Engineer: The target is a hexapeptide repeat transferase family protein of phosphonate metabolism, from Pseudomonadota: MALDSAFRERRCAKRVIIGHDVWIGHGAVIMPGVEIGHGAIIGANAVITKDVLPYTVVAGVPAKRLRMRFSDTVIQCLLEMAWWNWPLDKIYKALPDMQNLPIEVFIGKWKEHLK

The starting antibody Fv is: VH: EVQLVESGGGLVQPGGSLRLSCAASGFDFEYSSMNWVRQAPGKGLEWVGEIKSKLQGYTTHYAESVKGRFTISRDDSKNSLYLQMNSLKTEDTAVYYCARTDVEKTMRRIRPKGLDPWGQGTTVTVSS VL: DIVMTQTPLSLSVTPGQPASISCKSSQSLLSLKDKNLLNWVLQKPGQSPQRLIYEASNRDSGVPDRFSGSGSGTDFTLKISRVEAEDVGVYYCMQYLKLRTFGQGTKLEIK

Backbone model:
Amino acid sequence: MALDSAFRERRCAKRVIIGHDVWIGHGAVIMPGVEIGHGAIIGANAVITKDVLPYTVVAGVPAKRLRMRFSDTVIQCLLEMAWWNWPLDKIYKALPDMQNLPIEVFIGKWKEHLK
Amino acid sequence: EVQLVESGGGLVQPGGSLRLSCAASGFDFEYSSMNWVRQAPGKGLEWVGEIKSKLQGYTTHYAESVKGRFTISRDDSKNSLYLQMNSLKTEDTAVYYCARTDVEKTMRRIRPKGLDPWGQGTTVTVSS
Amino acid sequence: DIVMTQTPLSLSVTPGQPASISCKSSQSLLSLKDKNLLNWVLQKPGQSPQRLIYEASNRDSGVPDRFSGSGSGTDFTLKISRVEAEDVGVYYCMQYLKLRTFGQGTKLEIK
Repeated sequence: MALDSAFRERRCAKRVIIGHDVWIGHGAVIMPGVEIGHGAIIGANAVITKDVLPYTVVAGVPAKRLRMRFSDTVIQCLLEMAWWNWPLDKIYKALPDMQNLPIEVFIGKWKEHLK
Repeated sequence: EVQLVESGGGLVQPGGSLRLSCAASGFDFEYSSMNWVRQAPGKGLEWVGEIKSKLQGYTTHYAESVKGRFTISRDDSKNSLYLQMNSLKTEDTAVYYCARTDVEKTMRRIRPKGLDPWGQGTTVTVSS
Repeated sequence: DIVMTQTPLSLSVTPGQPASISCKSSQSLLSLKDKNLLNWVLQKPGQSPQRLIYEASNRDSGVPDRFSGSGSGTDFTLKISRVEAEDVGVYYCMQYLKLRTFGQGTKLEIK
């Protein structure tokens, strides 16, 4: 059987890209070529046909935007911080604050560490 | 074409009530925060208030001069913004504009850009 | 509340000459991304307001390049390099860092 390099190219071109800190509900379907932004929440059994912006909650068939997780200011700060790119030992030191502080307090405490 | 069209202005006595409407078209109204801004005769612009989109829970904010008397609401199914004005005073006499909160949102950033576009305005006159 | 103060409140300019309008805020308008959250808005006679500039210095699409905004923090300037008859109207600065606040307006007239 001849190799089908066009088949492999089509598969690669249709990748799903999922950001960091994403939660995906049971039974959700994400169509080929869709990007899911950092911090997004995908509802159970949702069918995702379009890109999902960061920190957006979507659900339904087809999925629609329900709400943002945080204010625009908070989301802007979280995207700038990009804590998922920090060295692992820094993430580990920050975990208790991520888990236990209100999001605005966490941002205030750690924003001086953005470098 | 993005359009905002205000209506419902008129003459009303002090203490009266009036409801303004703003019909929106040409953009995703349900995902946009909306504002009311007014301009008294011969005076400058004064922000009245904002209502967030459904994505931010329809929360409202008001200028101190109108708190408790004015209520901003919206009906996303009709692409319409409303301003309910109660206990009207002569100093509420103004042209009332609606305006969209303009924000660029991408996978990488959220970029506030102020107010754009503005409607053509509707005139409210409060006179005894 | 962030207070916005414009100077001058009125300006009369010969066609073809430059114009400059100052806007000062009571607090820094820098966002967390170090962007100045300031609009310049023009209201031509008998018309509704229209945005000219966002982020203090970025022209909107369709705004002539003779308009330029500058400044940072608390001090901002709108310049018109060569005033034309169509530039007549009232110019407002507006902060959008915390709610919205307008300056008093600057009326531009032609001599």

Where does it sit?

Analyst: The heavy chain meets the target's strand at R65 to M68, loop residues E35, V52 and L53, and helix residues D72 and I75. Light CDR-L1 reaches Q76 and C77. Binder residues are marked heavy or light, the others are the target's, and numbering runs sequentially along each chain. All structures and outcomes here are computed predictions, with no binding measured.

Engineer: Heavy T106 grazes L53 and P54, while heavy M107 rests against E35, V52 and L53. Heavy T106V/M107G: keep or toss?

Analyst: Toss; predicted binding worsens sharply, and no reliable pose emerges. Glycine probably gives up the methionine's packing, though either mutation could be responsible.

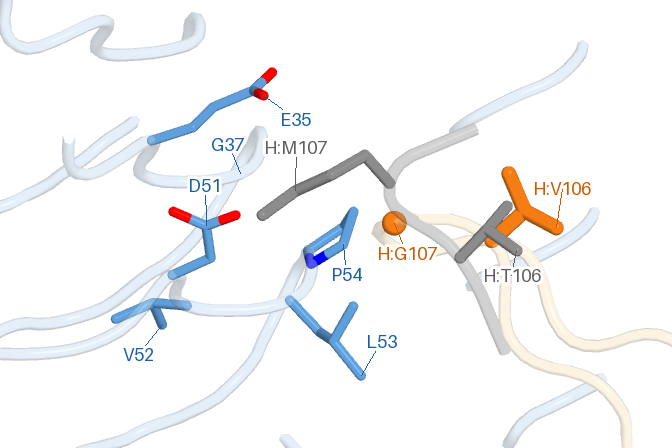
Heavy T106V/M107G overlaid on the earlier pose near E35, V52, L53 and P54, with old side chains gray, new ones orange and target residues blue. These views use one predicted model apiece and draw its polar contacts as dashes; only those that persist from model to model count as bonds in the text.

Engineer: Heavy T106W/M107I changes the same pair beside those loops. Stronger or weaker?

Analyst: Far weaker in the prediction, again without a dependable pose. A bulky ring or a branched replacement for flexible methionine may fit poorly; this mutant cannot separate them.

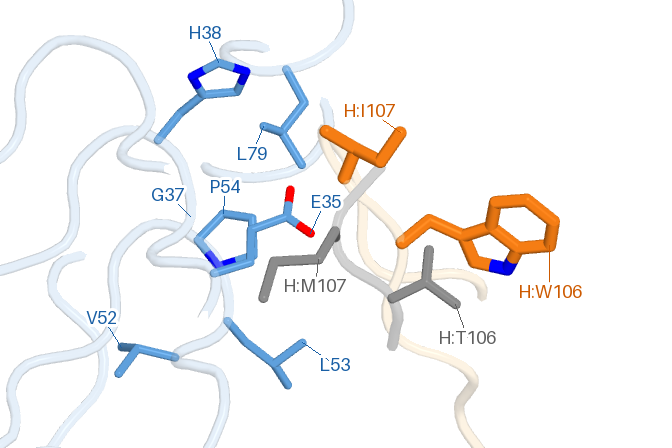
Heavy T106W/M107I overlaid on the earlier pose near E35, V52, L53 and P54.

Engineer: Heavy K105 forms a salt bridge with D72. Is binding lost with heavy K105H?

Analyst: No, it's predicted to be preserved. Histidine lies against L53 and M68 and hydrogen-bonds to the P54 backbone, perhaps offsetting the lost bridge. With no gain, lysine stays.

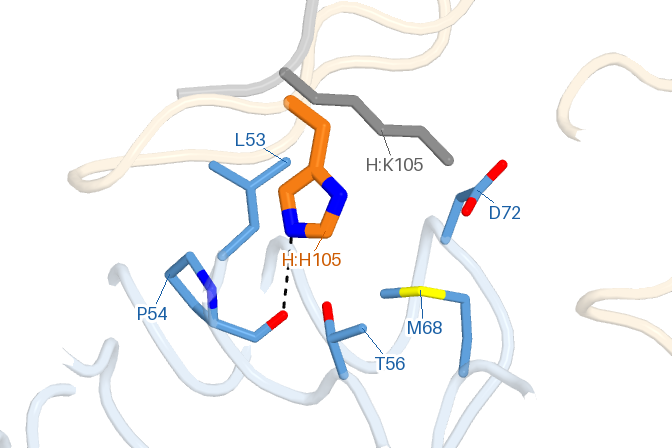
Heavy K105H with L53, P54, M68 and D72.

Engineer: Rate heavy T106Y, where threonine just brushes L53 and P54: helps, hurts, or neutral?

Analyst: It hurts badly in the model, leaving no trustworthy pose. Threonine may support the loop's shape, which would fit the valine and tryptophan mutants too.

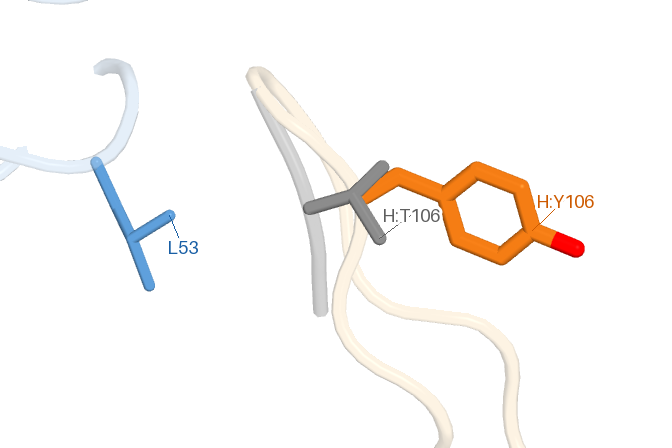
Heavy T106Y overlaid on the earlier pose beside L53.

Engineer: Heavy V103 hardly reaches D72. Heavy V103R: keep or toss?

Analyst: Toss; computed binding is much worse. Arginine packs against D72 and forms a salt bridge with it, but heavy K105 loses its own bridge and sits near the like-charged R65. Heavy Q56 also loses its hydrogen bond to the F70 backbone. The new pairing seems to cost more than it returns.

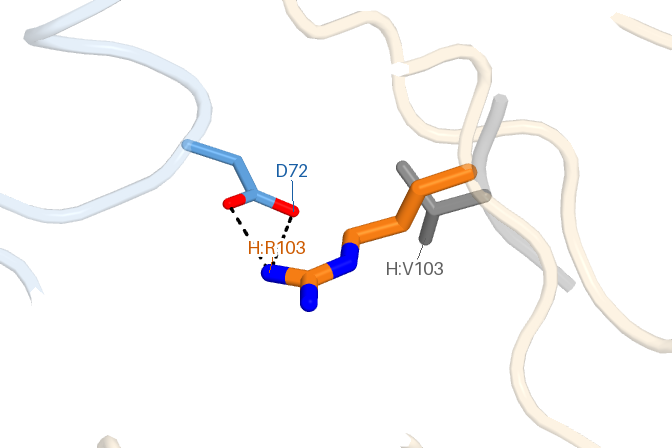
Heavy V103R beside D72.

Engineer: And heavy V103K, at that same marginal contact with D72: stronger or weaker?

Analyst: Much weaker, as modelled, with no convincing placement. Both long, positive side chains fare poorly, suggesting this position needs something compact despite the nearby acid.

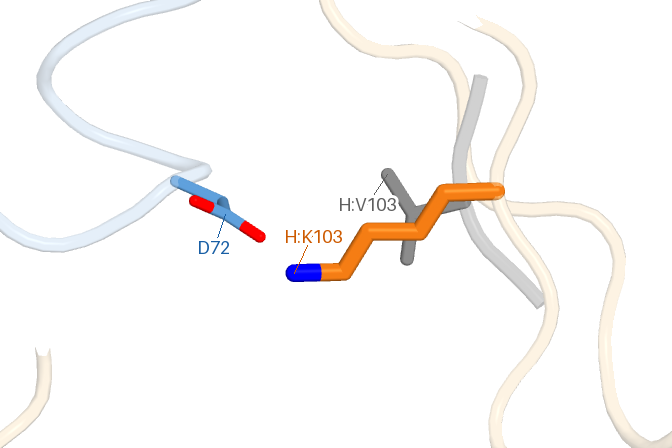
Heavy V103K overlaid on the earlier pose beside D72.

Engineer: Heavy R108 only skims L79. Is binding lost with heavy R108F?

Analyst: Yes, predicted binding declines steeply, and the pose becomes uncertain. Arginine's faint contact doesn't explain so large an effect.

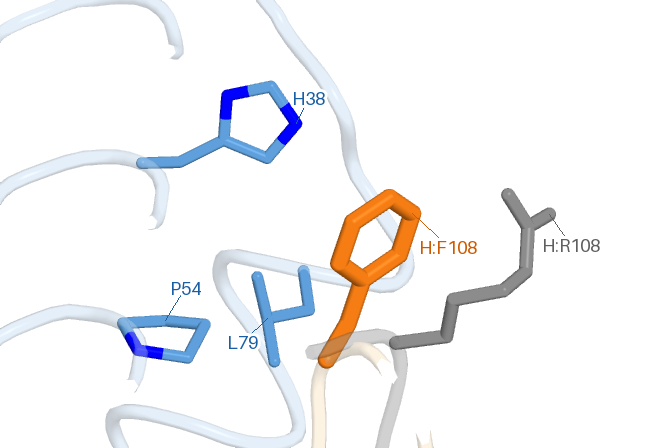
Heavy R108F overlaid on the earlier pose near H38, P54 and L79.

Engineer: Heavy Y31, in CDR-H1, leans on R65. How does heavy Y31D rate?

Analyst: It helps predicted binding, and this becomes the best design so far. Aspartate forms a salt bridge with R65, so an opposite charge probably suits that arginine better than a ring. Heavy V103 and heavy P112 gain packing on the helix, while heavy K105 loses its D72 bridge and light K33 leaves Q76.

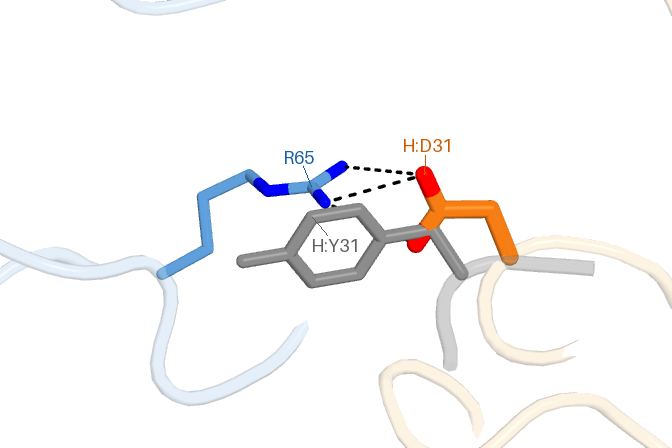
Heavy Y31D beside R65.

Engineer: On that design, heavy R111 lightly touches Q76. Heavy R111K: keep or toss?

Analyst: Either; predicted binding is about unchanged. Lysine retains the charge and the same slight contact. Arginine stays.

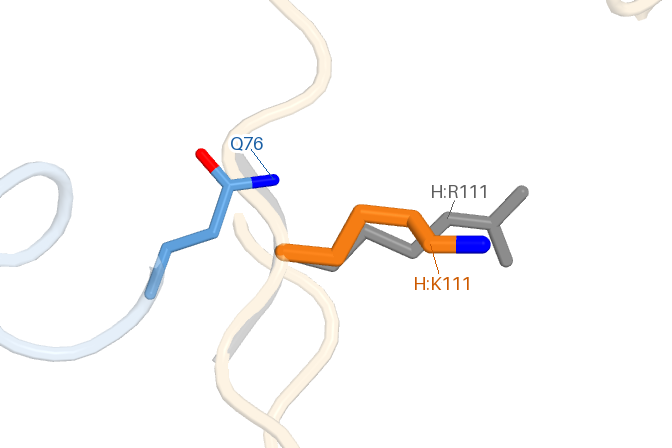
Heavy R111K beside Q76.

Engineer: Heavy R109 grazes L79. Is heavy R109G stronger or weaker?

Analyst: Weaker, by prediction. Glycine still grazes L79, and heavy Q56 and heavy K105 gain polar contacts with D72, but heavy V103 and heavy P112 lose their helix packing. Added flexibility may unsettle CDR-H3.

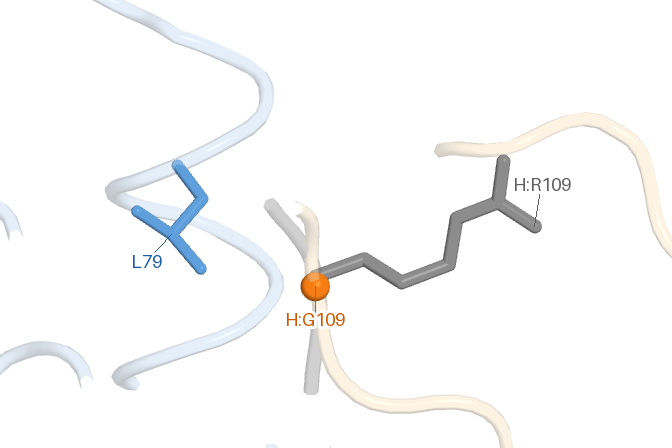
Heavy R109G beside L79.

Engineer: Heavy I110 sits against D72, I75 and L79, while light S31 brushes Q76, C77 and K111. Is binding lost with heavy I110V/light S31E?

Analyst: No, the model shows a gain, and both mutations carry forward. Valine keeps the same partners, while glutamate packs against T73 and hydrogen-bonds to it. Heavy E30 pairs with R65 and heavy K105 regains D72, though heavy Q56 loses its F70 bond. Glutamate's longer reach may help, but neither mutation can be credited alone.

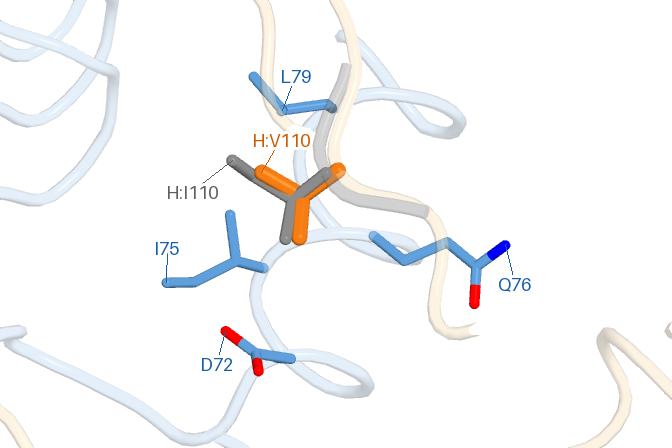
Heavy I110V with D72, I75, Q76 and L79.

Engineer: Rate heavy R108G, replacing the arginine that skims L79.

Analyst: It hurts severely in the prediction, with no reliable pose. Since phenylalanine also fares badly, arginine may supply charge or loop support that its target contacts don't reveal.

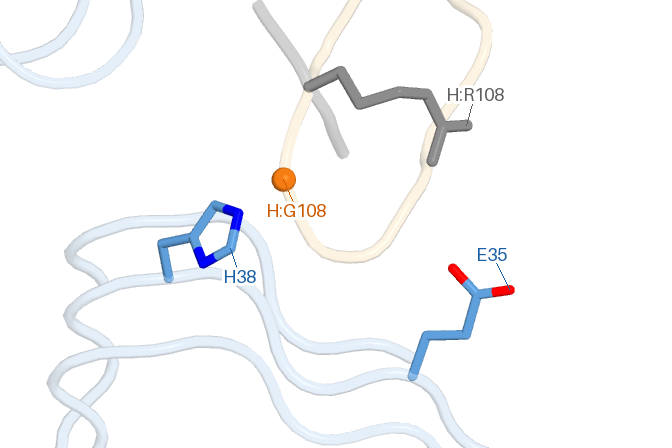
Heavy R108G with E35 and H38.

Engineer: Light K35 has a salt bridge to E80, and heavy R109 just reaches L79. Heavy R109G/light K35T: keep or toss?

Analyst: Toss; expected binding worsens greatly, and the pose shifts. Threonine finds no steady partner, glycine merely brushes R69, and heavy M107 and heavy V110 lose some packing. The glycine is already unfavorable alone, and losing the E80 bridge plausibly adds to that.

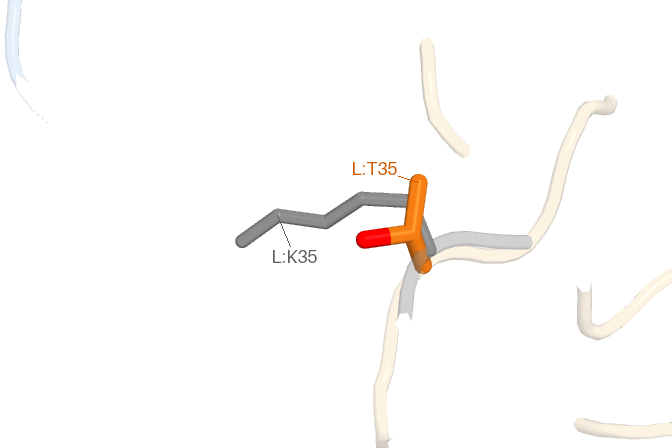
Light K35T, with the old binder overlaid on the new pose.

Engineer: Heavy R111Q removes the charge at the glancing contact with Q76. Stronger or weaker?

Analyst: Neither; the predictions are about equal, so arginine remains. Glutamine touches Q76 just as lightly, and heavy E30 loses its R65 bridge. Neither that bridge nor this positive charge appears essential.

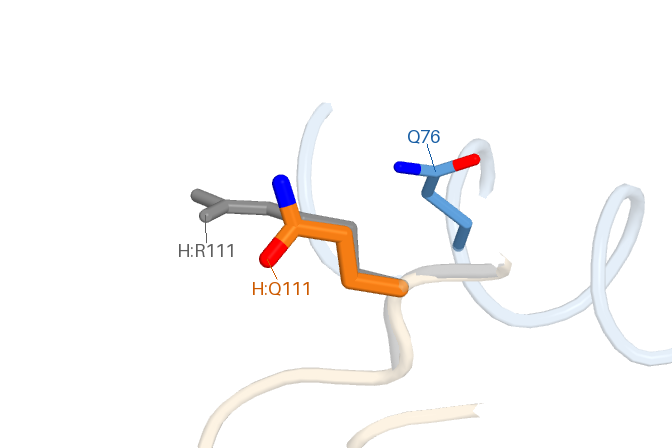
Heavy R111Q beside Q76.

Engineer: Heavy K105 pairs with D72, and light K35 with E80. Is binding lost with heavy K105H/light K35R?

Analyst: Yes, modelled binding declines. Both salt bridges go: histidine only skims L53 and D72, and arginine skims Q76. New hydrogen bonds elsewhere apparently don't compensate. Histidine alone is neutral in the starting design, which casts suspicion on light K35R, but the background differs here.

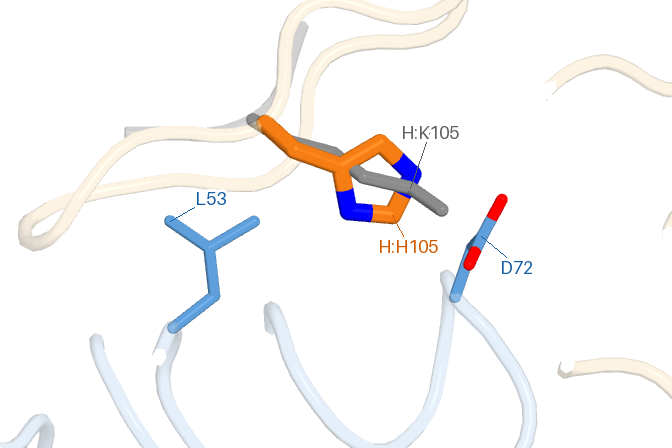
Heavy K105H with L53 and D72.

Engineer: Light L32 now lies against V74, C77, E104 and I107. Light L32I: helps, hurts, or neutral?

Analyst: It helps computed binding, giving a new best design so far. Isoleucine nestles among C77, E80, M81, K111 and L114. Light E31 trades T73 for packing on C77 and a backbone hydrogen bond to K111, while heavy Q56 recovers its F70 bond and heavy E30 loses R65. Branching closer to the backbone may suit this partly nonpolar patch.

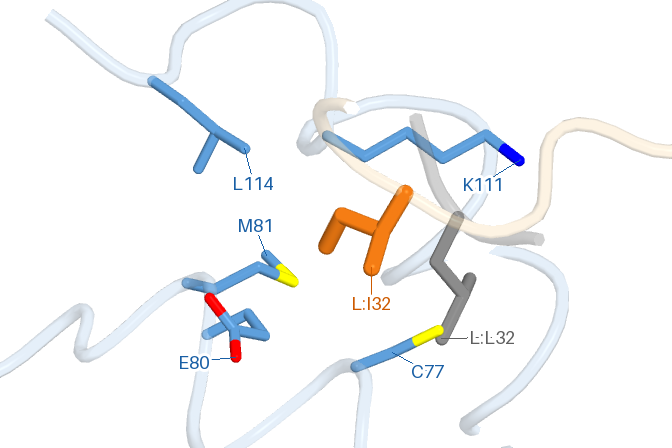
Light L32I near C77, E80, M81, K111 and L114, with the old binder overlaid on the new pose.

Engineer: Light I32 occupies that patch, and light E55 hydrogen-bonds to Q76. Light I32P/E55D: keep or toss?

Analyst: Toss; predicted binding is far worse, with no credible pose. Proline could distort CDR-L1 and the shorter aspartate could fall short of Q76, but their effects aren't separated.

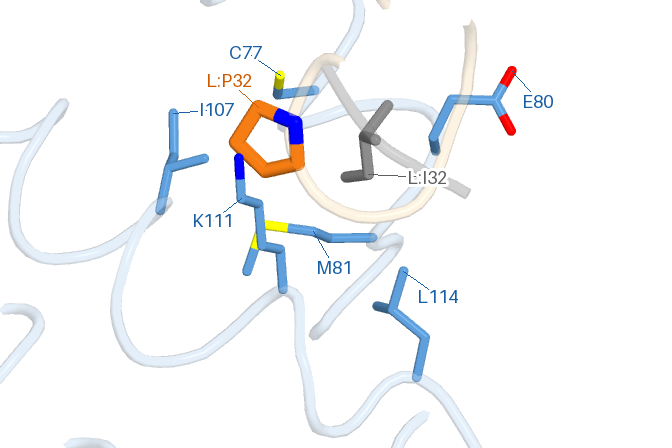
Light I32P overlaid on the earlier pose near C77, E80, M81, K111 and L114.

Engineer: Which design is best overall?

Analyst: The one with heavy Y31D/I110V and light S31E/L32I, which has a confident modelled interface and is predicted to bind far better than the start: VH: EVQLVESGGGLVQPGGSLRLSCAASGFDFEDSSMNWVRQAPGKGLEWVGEIKSKLQGYTTHYAESVKGRFTISRDDSKNSLYLQMNSLKTEDTAVYYCARTDVEKTMRRVRPKGLDPWGQGTTVTVSS VL: DIVMTQTPLSLSVTPGQPASISCKSSQSLLEIKDKNLLNWVLQKPGQSPQRLIYEASNRDSGVPDRFSGSGSGTDFTLKISRVEAEDVGVYYCMQYLKLRTFGQGTKLEIK

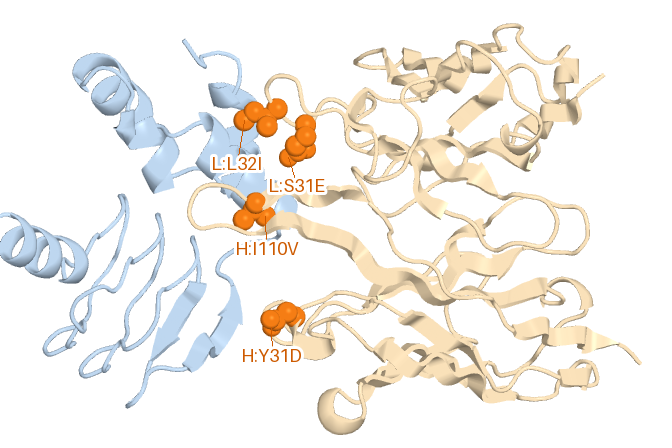
The whole final complex, with the target pale blue, the binder pale orange and side chains that differ from the start as orange spheres.

Engineer: What does this target want from a binder?

Analyst: The predictions favor an acid at heavy 31 facing R65, with heavy L55 and heavy Q56 hydrogen-bonding to the backbones of M68 and F70. Heavy M107 covers the loops around V52, while compact, nonpolar heavy V103, heavy V110 and heavy P112 line the helix, and heavy K105 pairs with D72. On the light chain, they favor isoleucine at 32 against C77 and M81, with light E31 beside it, light K33 pairing with E80 and light E55 reaching Q76.

Heavy 111 tolerates lysine or glutamine. The predictions disfavor long, positive residues at heavy 103, aromatics at heavy 106, and the combinations that replace heavy M107 or light K35 or put proline at light 32. They also favor keeping heavy R108 and heavy R109: a residue that hardly touches the target is not necessarily free to change.